# Side-chain recognition between a nanobody and peptidyl-tRNA hydrolase

The starting design was a 117-residue nanobody that sat, as modelled, against a helix and the C-terminal loop of a peptidyl-tRNA hydrolase from Opisthokonta. All structures and binding outcomes described here came from computation rather than measurement.

Target sequence: MVVGNQLNGIQYQLNGSQLNATVLGGAGLIMFILRRRVRPFVTMPTGECKLVILVRTDLNMTKGKAAAQCCHAVLETYKQATRNYPEMVQRWEDLGQPKITLKVESDAELGELVSKARKAGLAAQAIRDAGRTQLIPGTRTVAAIGPGPAKMIDIITGHLKLY

Starting nanobody: EVQLVESGGGLVQPGGSLRLSCAASGGAISDDPIGWFRQAPGKEREFVAAISVDLGLTAYADSVKGRFTISADNSKNTAYLQMNSLKPEDTAVYYCAKWDMYHNYDWGQGTLVTVSS

Structure prediction before any mutation:
Amino acid sequence: MVVGNQLNGIQYQLNGSQLNATVLGGAGLIMFILRRRVRPFVTMPTGECKLVILVRTDLNMTKGKAAAQCCHAVLETYKQATRNYPEMVQRWEDLGQPKITLKVESDAELGELVSKARKAGLAAQAIRDAGRTQLIPGTRTVAAIGPGPAKMIDIITGHLKLY
Amino acid sequence: EVQLVESGGGLVQPGGSLRLSCAASGGAISDDPIGWFRQAPGKEREFVAAISVDLGLTAYADSVKGRFTISADNSKNTAYLQMNSLKPEDTAVYYCAKWDMYHNYDWGQGTLVTVSS
Repeated sequence: MVVGNQLNGIQYQLNGSQLNATVLGGAGLIMFILRRRVRPFVTMPTGECKLVILVRTDLNMTKGKAAAQCCHAVLETYKQATRNYPEMVQRWEDLGQPKITLKVESDAELGELVSKARKAGLAAQAIRDAGRTQLIPGTRTVAAIGPGPAKMIDIITGHLKLY
Repeated sequence: EVQLVESGGGLVQPGGSLRLSCAASGGAISDDPIGWFRQAPGKEREFVAAISVDLGLTAYADSVKGRFTISADNSKNTAYLQMNSLKPEDTAVYYCAKWDMYHNYDWGQGTLVTVSS
């Protein structure tokens, strides 16, 4: 009973199952038919939530610089997620705000993962350096994805090594 | 602790097909994503494909999209990688892996795939 729907290398299952409504005096039975829906998992959080941070290790940032950039990325994606997915943010906060840092090795890899996350409906923000170091101004240094369903984030970034 | 055992590797000509299997024990394949990585001689391990059985979602590296298909059979607790249109650059040891949300990995021992004339 599953029809796959793929987004950014991720397939969603569309479930055409019929939900019934019973009409007492006419209304309840009509709801019977109208509850047949297929839902993407991202709109029905039922499990663990997390946020991941992507750190460009090819830039050889100092530990302090990398840490500050990670904080910036979390703050920016938190602002985005709070506007767009407030219930997800609340669940993530209730679970203790789980987060991990992951290595990426190029600007292209960072950008592709952010794009995949956004296409999957996740909050995602990349942070650009202002050029106060040896980095070229506007260099993307880190990004954050989430908070969001851990399993959804895992299919996008689960293959990456911990920073 | 999940144990993963790969099988199905071998020698195949360019354009040929192989199907790899990864049998899991000590944990259900539906609990966390399961997938495939590969390592060619002298190169770093790279991601190939993953499936989240619970979500019904798949992911593929760009280099294998359209040629490889990952699937799973819950009744056998086994994941599969169907590899079609094989190229010499697909030659590698293929590792099955299963990982949790904190990126703790369980790895198989690997199965060798050689694509050559």

Residues are numbered sequentially along each chain, not by an antibody scheme. The nanobody's CDR1 and CDR2 covered the target's helix residues K151, M152, D154 and I155. Its CDR3 reached the target's loop from G158 to L162 and strand residues I100 and L102, while framework residues F37 and F47 rested against target H159. Each mutant was built on, and compared with, the best design so far, called the incumbent.

## 1. L55H and Y105K

In the nanobody, L55 of CDR2 lay against target K151 and M152, and Y105 of CDR3 hydrogen-bonded to the backbone of target G158. The double mutant was predicted to bind worse and was dropped. Both new residues kept those partners, although the nanobody's H103 lost contact with target I100. Polar histidine may have suited the greasy methionine less well than leucine, but either mutation could have been responsible.

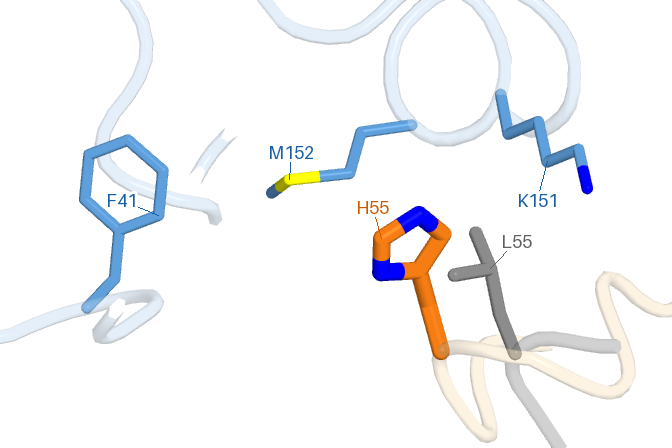
L55H is shown with target F41, K151 and M152, with the old side chain in gray, the new one in orange and target residues in blue. Throughout, dashed lines are the polar contacts of just the one model drawn; the text goes by what most predictions agree on, which may be fewer bonds.

## 2. I51N and Y105R

I51 of CDR2 only grazed target I155, while Y105 bonded to the target backbone at G158. Predicted binding was about the same, so the incumbent stayed. The pose shifted, and R105 hydrogen-bonded to the backbone of target G158, H159 and L160, while N51 remained peripheral. Arginine is well suited to backbone carbonyls, but the added bonds brought this pair no net gain.

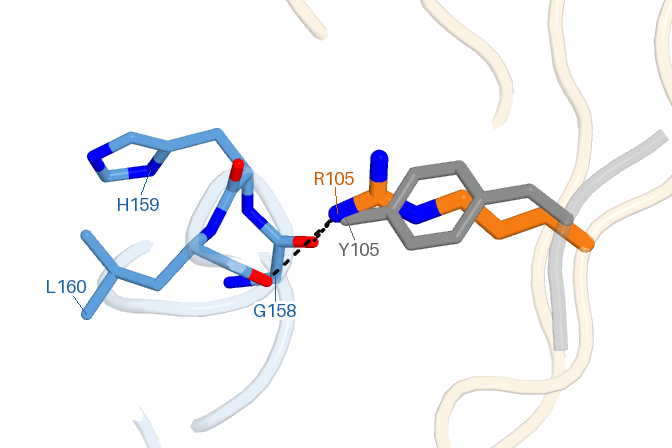
Y105R is shown with target G158, H159 and L160.

## 3. T58Y and D100R

T58 of CDR2 and D100 of CDR3 made marginal contact with target I155 and D154, respectively. The modelled interaction became far weaker, and the mutant was discarded. It had no reliable placement on the target. Arginine near an aspartate might seem attractive, but both replacements added bulk and may have disturbed the nanobody's loops.

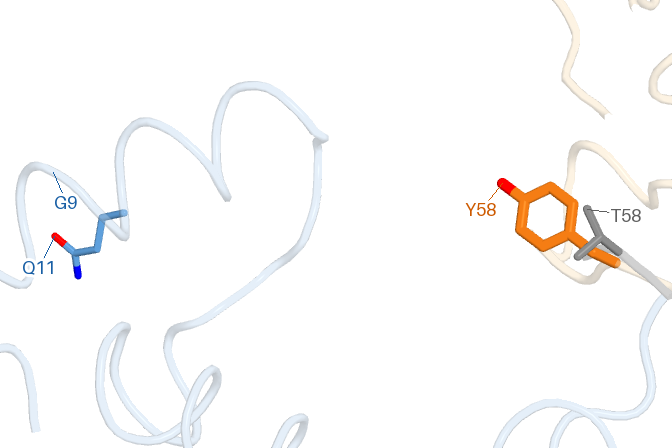
T58Y is shown with target G9 and Q11.

## 4. D54F and D100G

D54 of CDR2 formed a salt bridge with target K151, and the nanobody's D100 lay at the edge of target D154. This mutant was predicted to bind far worse and was set aside. Its position on the target was uncertain. Losing the salt bridge could have mattered, as could a CDR3 loosened by glycine.

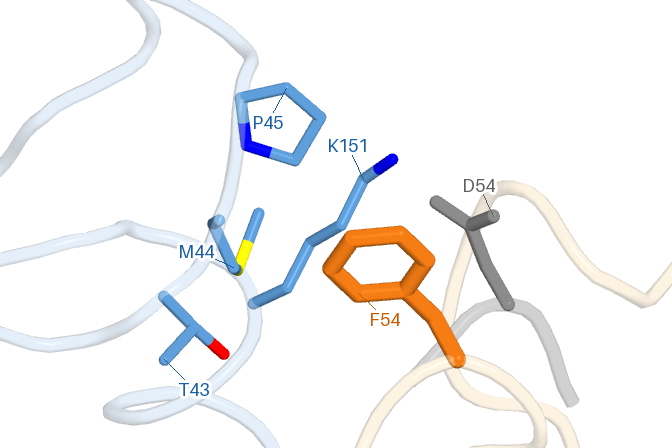
D54F is shown with target T43, M44, P45 and K151.

## 5. P33Y and T58G

P33 of CDR1 rested against target D154, while the nanobody's T58 brushed target I155. A large weakening of the modelled interaction left the incumbent in place. No trustworthy complex emerged. Tyrosine may have been too large so close to the helix, or glycine may have destabilized CDR2.

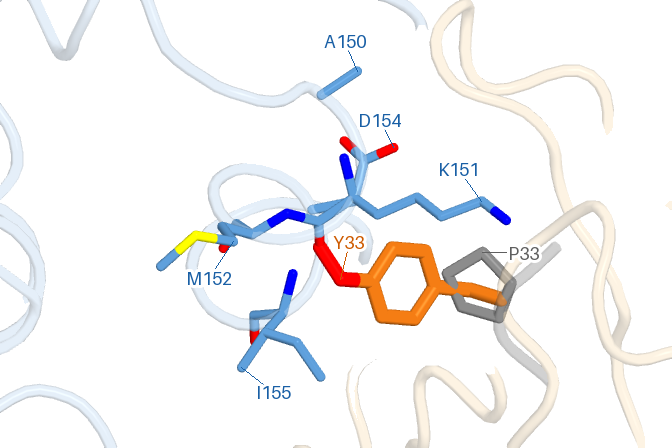
P33Y is shown with target A150, K151, M152, D154 and I155.

## 6. H103Q

H103 of CDR3 nestled among target I100, L102, G158 and L162 and hydrogen-bonded to the backbone of L160. The modelled interaction was essentially unchanged, and histidine was retained. Q103 gave up contact with target L162 but kept the rest and added a bond to the G158 backbone. Being similar in size and also able to donate hydrogen bonds, glutamine probably did much the same job.

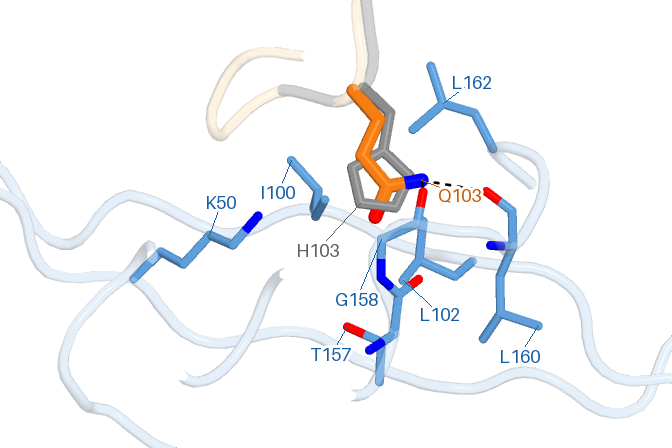
H103Q is shown with target K50, I100, L102, T157, G158, L160 and L162.

## 7. H103Y

The same histidine, lodged between the target's strand and terminal loop, was changed to tyrosine. The mutant was predicted to bind far worse and was rejected. It could not be placed with confidence. Since glutamine was tolerated, the likely problem was a ring too large for the site, with its hydrogen-bonding group out of position.

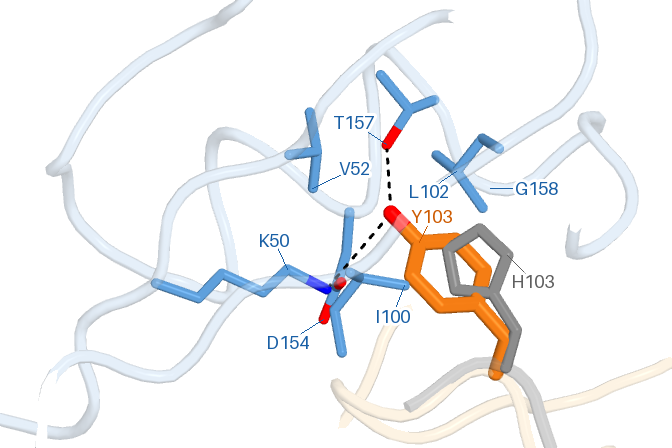
H103Y is shown with target K50, V52, I100, L102, D154, T157 and G158.

## 8. D54P and G56P

In CDR2, D54 paired with target K151, whereas G56 had no consistent partner. The modelled interaction got weaker, and neither proline was kept. P54 scarcely reached the lysine, and P56 made no lasting contact. The backbone of nanobody V53 gained a hydrogen bond to target K151, but L55 lost touch with that residue. The missing charge or a stiffened turn could explain the decline.

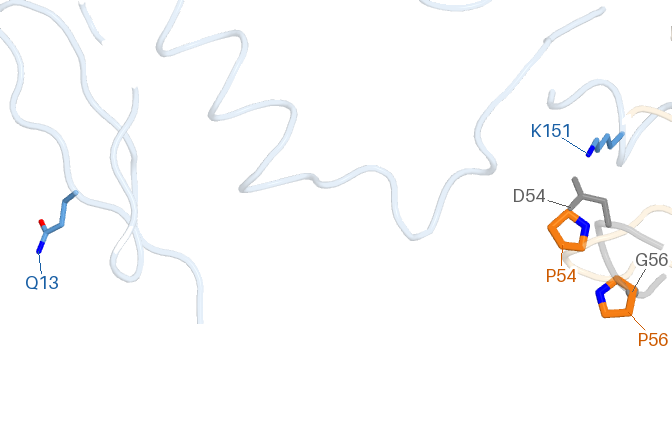
D54P and G56P are shown with target Q13 and K151.

## 9. M101E

M101 of CDR3 lay among target E48, K50, P98 and A150, with a backbone hydrogen bond to K50. Predicted binding was far worse, so methionine stayed. The mutant had no well-defined binding mode. Despite the nearby lysine, glutamate probably fared poorly because it put a charge against nonpolar surface and near the target's acidic E48.

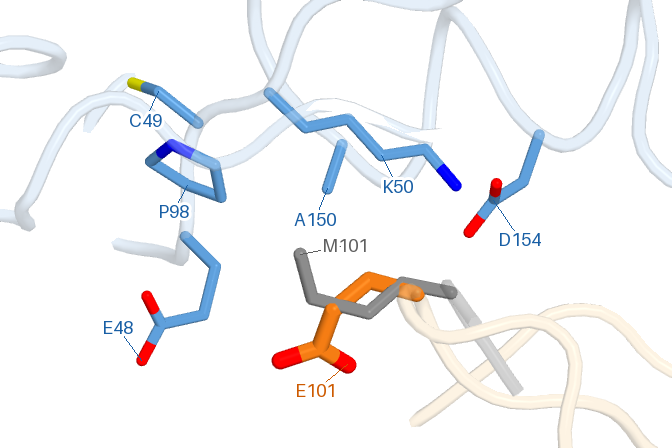
M101E is shown with target E48, C49, K50, P98, A150 and D154.

## 10. L55V and Y102F

The nanobody's L55 leaned on target K151 and M152, and its Y102 skimmed target P98, I100 and L162. The pair weakened the modelled interaction and was not carried forward. F102 settled against target P98, but V55 had no stable contact. Valine was perhaps too short to reach the helix, though its effect was not isolated.

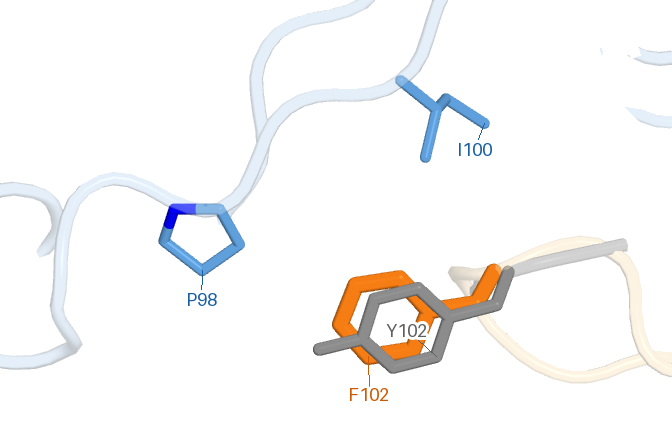
Y102F is shown with target P98 and I100.

## 11. P33V and L57I

P33 of CDR1 touched target D154, and L57 of CDR2 touched target I155. The mutant was predicted to bind better and became the incumbent. V33 now met target K151, while I57 spanned M152 and I155. The nanobody's S52 and D54 also drew against target I155 and K151, respectively. The branched side chains probably fitted the helix's nonpolar face more closely, although the credit belonged to the pair.

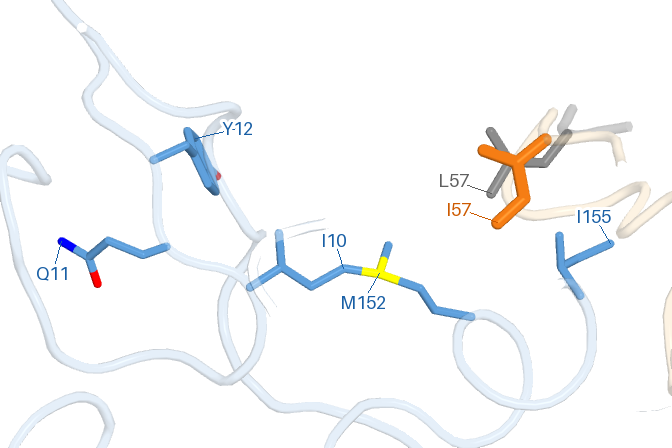
L57I is shown with target I10, Q11, Y12, M152 and I155.

## 12. Y102G and Y105K

In CDR3, Y102 lay loosely beside target P98, I100 and L162, and Y105 still bonded to the target's G158 backbone. The modelled interaction got stronger, and both mutations joined the incumbent. Neither new residue made more than glancing contact. Elsewhere, nanobody E44 formed a salt bridge with target K161, V33 reached I155 and L55 engaged M152. An unfavorable approach of nanobody D62 to target E112 disappeared, as did F37's contact with target H159 and D31's backbone bond to target K151. Shedding the aromatic rings may have let the nanobody settle differently.

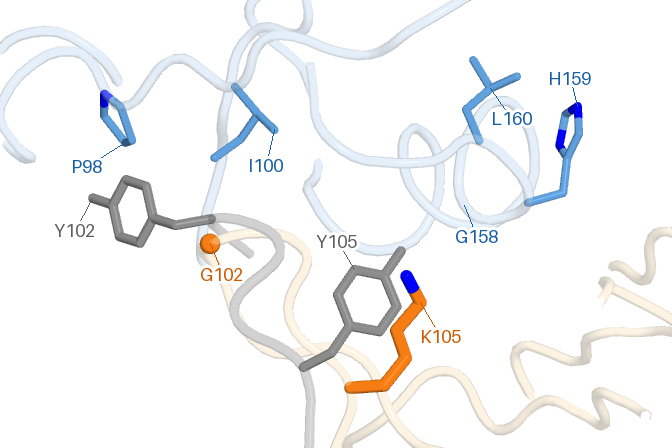
Y105K and Y102G are shown with target P98, I100, G158, H159 and L160.

## 13. L55H

The nanobody's L55, lying against target K151 and M152, was this time changed alone. The mutant was predicted to bind worse, so leucine remained. The pose shifted, H55 only brushed target K151, and nanobody V33 lost target I155. Together with mutants 1 and 10, this suggested that the position favored a nonpolar side chain with leucine's reach.

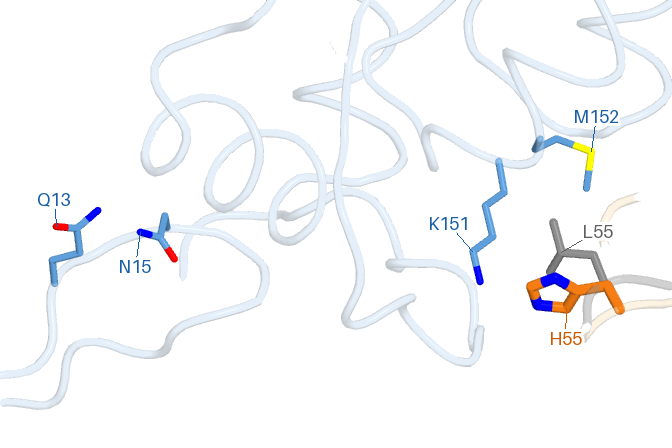
L55H is shown with target Q13, N15, K151 and M152.

## 14. S52Y

S52 of CDR2 touched target I155. With tyrosine there, the modelled interaction grew stronger, and the mutant became the incumbent. Y52 spread over target K151, M152 and I155. The lysine exchanged partners, forming a salt bridge with nanobody D32 while losing D54, L55 and the S30 backbone. It also came near the nanobody's like-charged K98. The broad ring probably covered enough nonpolar surface to outweigh these costs.

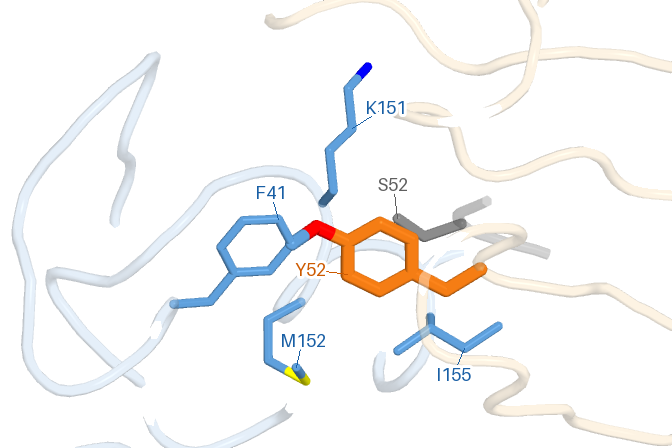
S52Y is shown with target F41, K151, M152 and I155.

## 15. V33A and I57V

The nanobody's V33 contacted target K151, D154 and I155, and its I57 contacted M152 and I155. Shortening both made the modelled interaction far weaker, and the incumbent stood. No dependable pose was found. The smaller side chains probably left gaps along the helix, though their separate effects were unknown.

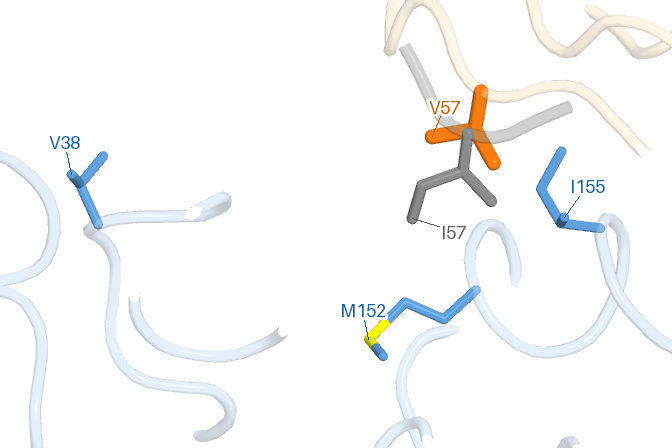
I57V is shown with target V38, M152 and I155.

## 16. T58S

T58 of CDR2 sat at the fringe of target I155. Predicted binding stayed about level, and threonine was kept. S58 made no persistent contact, suggesting that the lost methyl group had contributed little.

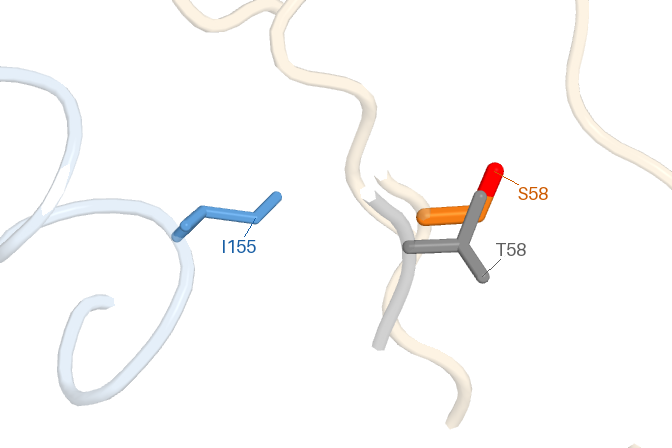
T58S is shown with target I155.

## The final design and what the target favors

The best design was mutant 14, carrying P33V, S52Y, L57I, Y102G and Y105K. It was predicted to bind far better than the starting nanobody, with a confidently modelled interface.

Final nanobody: EVQLVESGGGLVQPGGSLRLSCAASGGAISDDVIGWFRQAPGKEREFVAAIYVDLGITAYADSVKGRFTISADNSKNTAYLQMNSLKPEDTAVYYCAKWDMGHNKDWGQGTLVTVSS

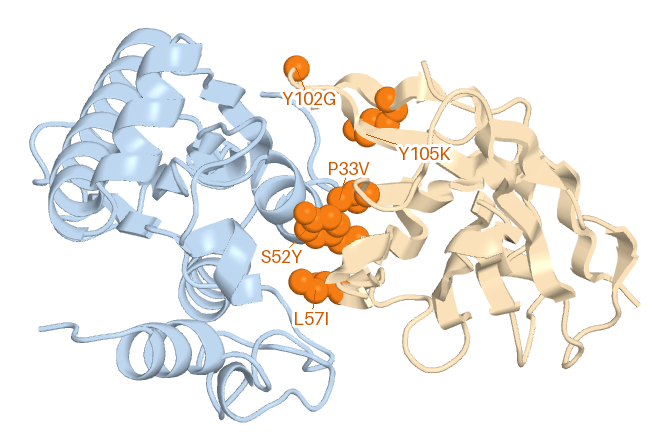
The whole final complex is shown with the target in pale blue, the nanobody in pale orange and the side chains that differ from the start as orange spheres.

The predictions favored close nonpolar coverage of the target's helix at K151, M152 and I155, supplied by nanobody V33, Y52 and I57. Acidic partners met the target's lysines, with D32 at K151 and E44 at K161. Along the target's terminal loop, nanobody W99 bonded to the G158 backbone and F47 rested against H159.

In CDR3, the predictions favored methionine over glutamate at 101, beside target E48 and P98. At 103 they favored a medium-sized hydrogen-bond donor, histidine or glutamine, able to reach the target's L160 backbone. The tyrosines at nanobody positions 102 and 105 were dispensable when replaced together.

The changes to avoid, by these predictions, were tyrosine at nanobody position 103, a negative charge at 101, histidine at 55, paired prolines at 54 and 56, and shortening 33 and 57 together.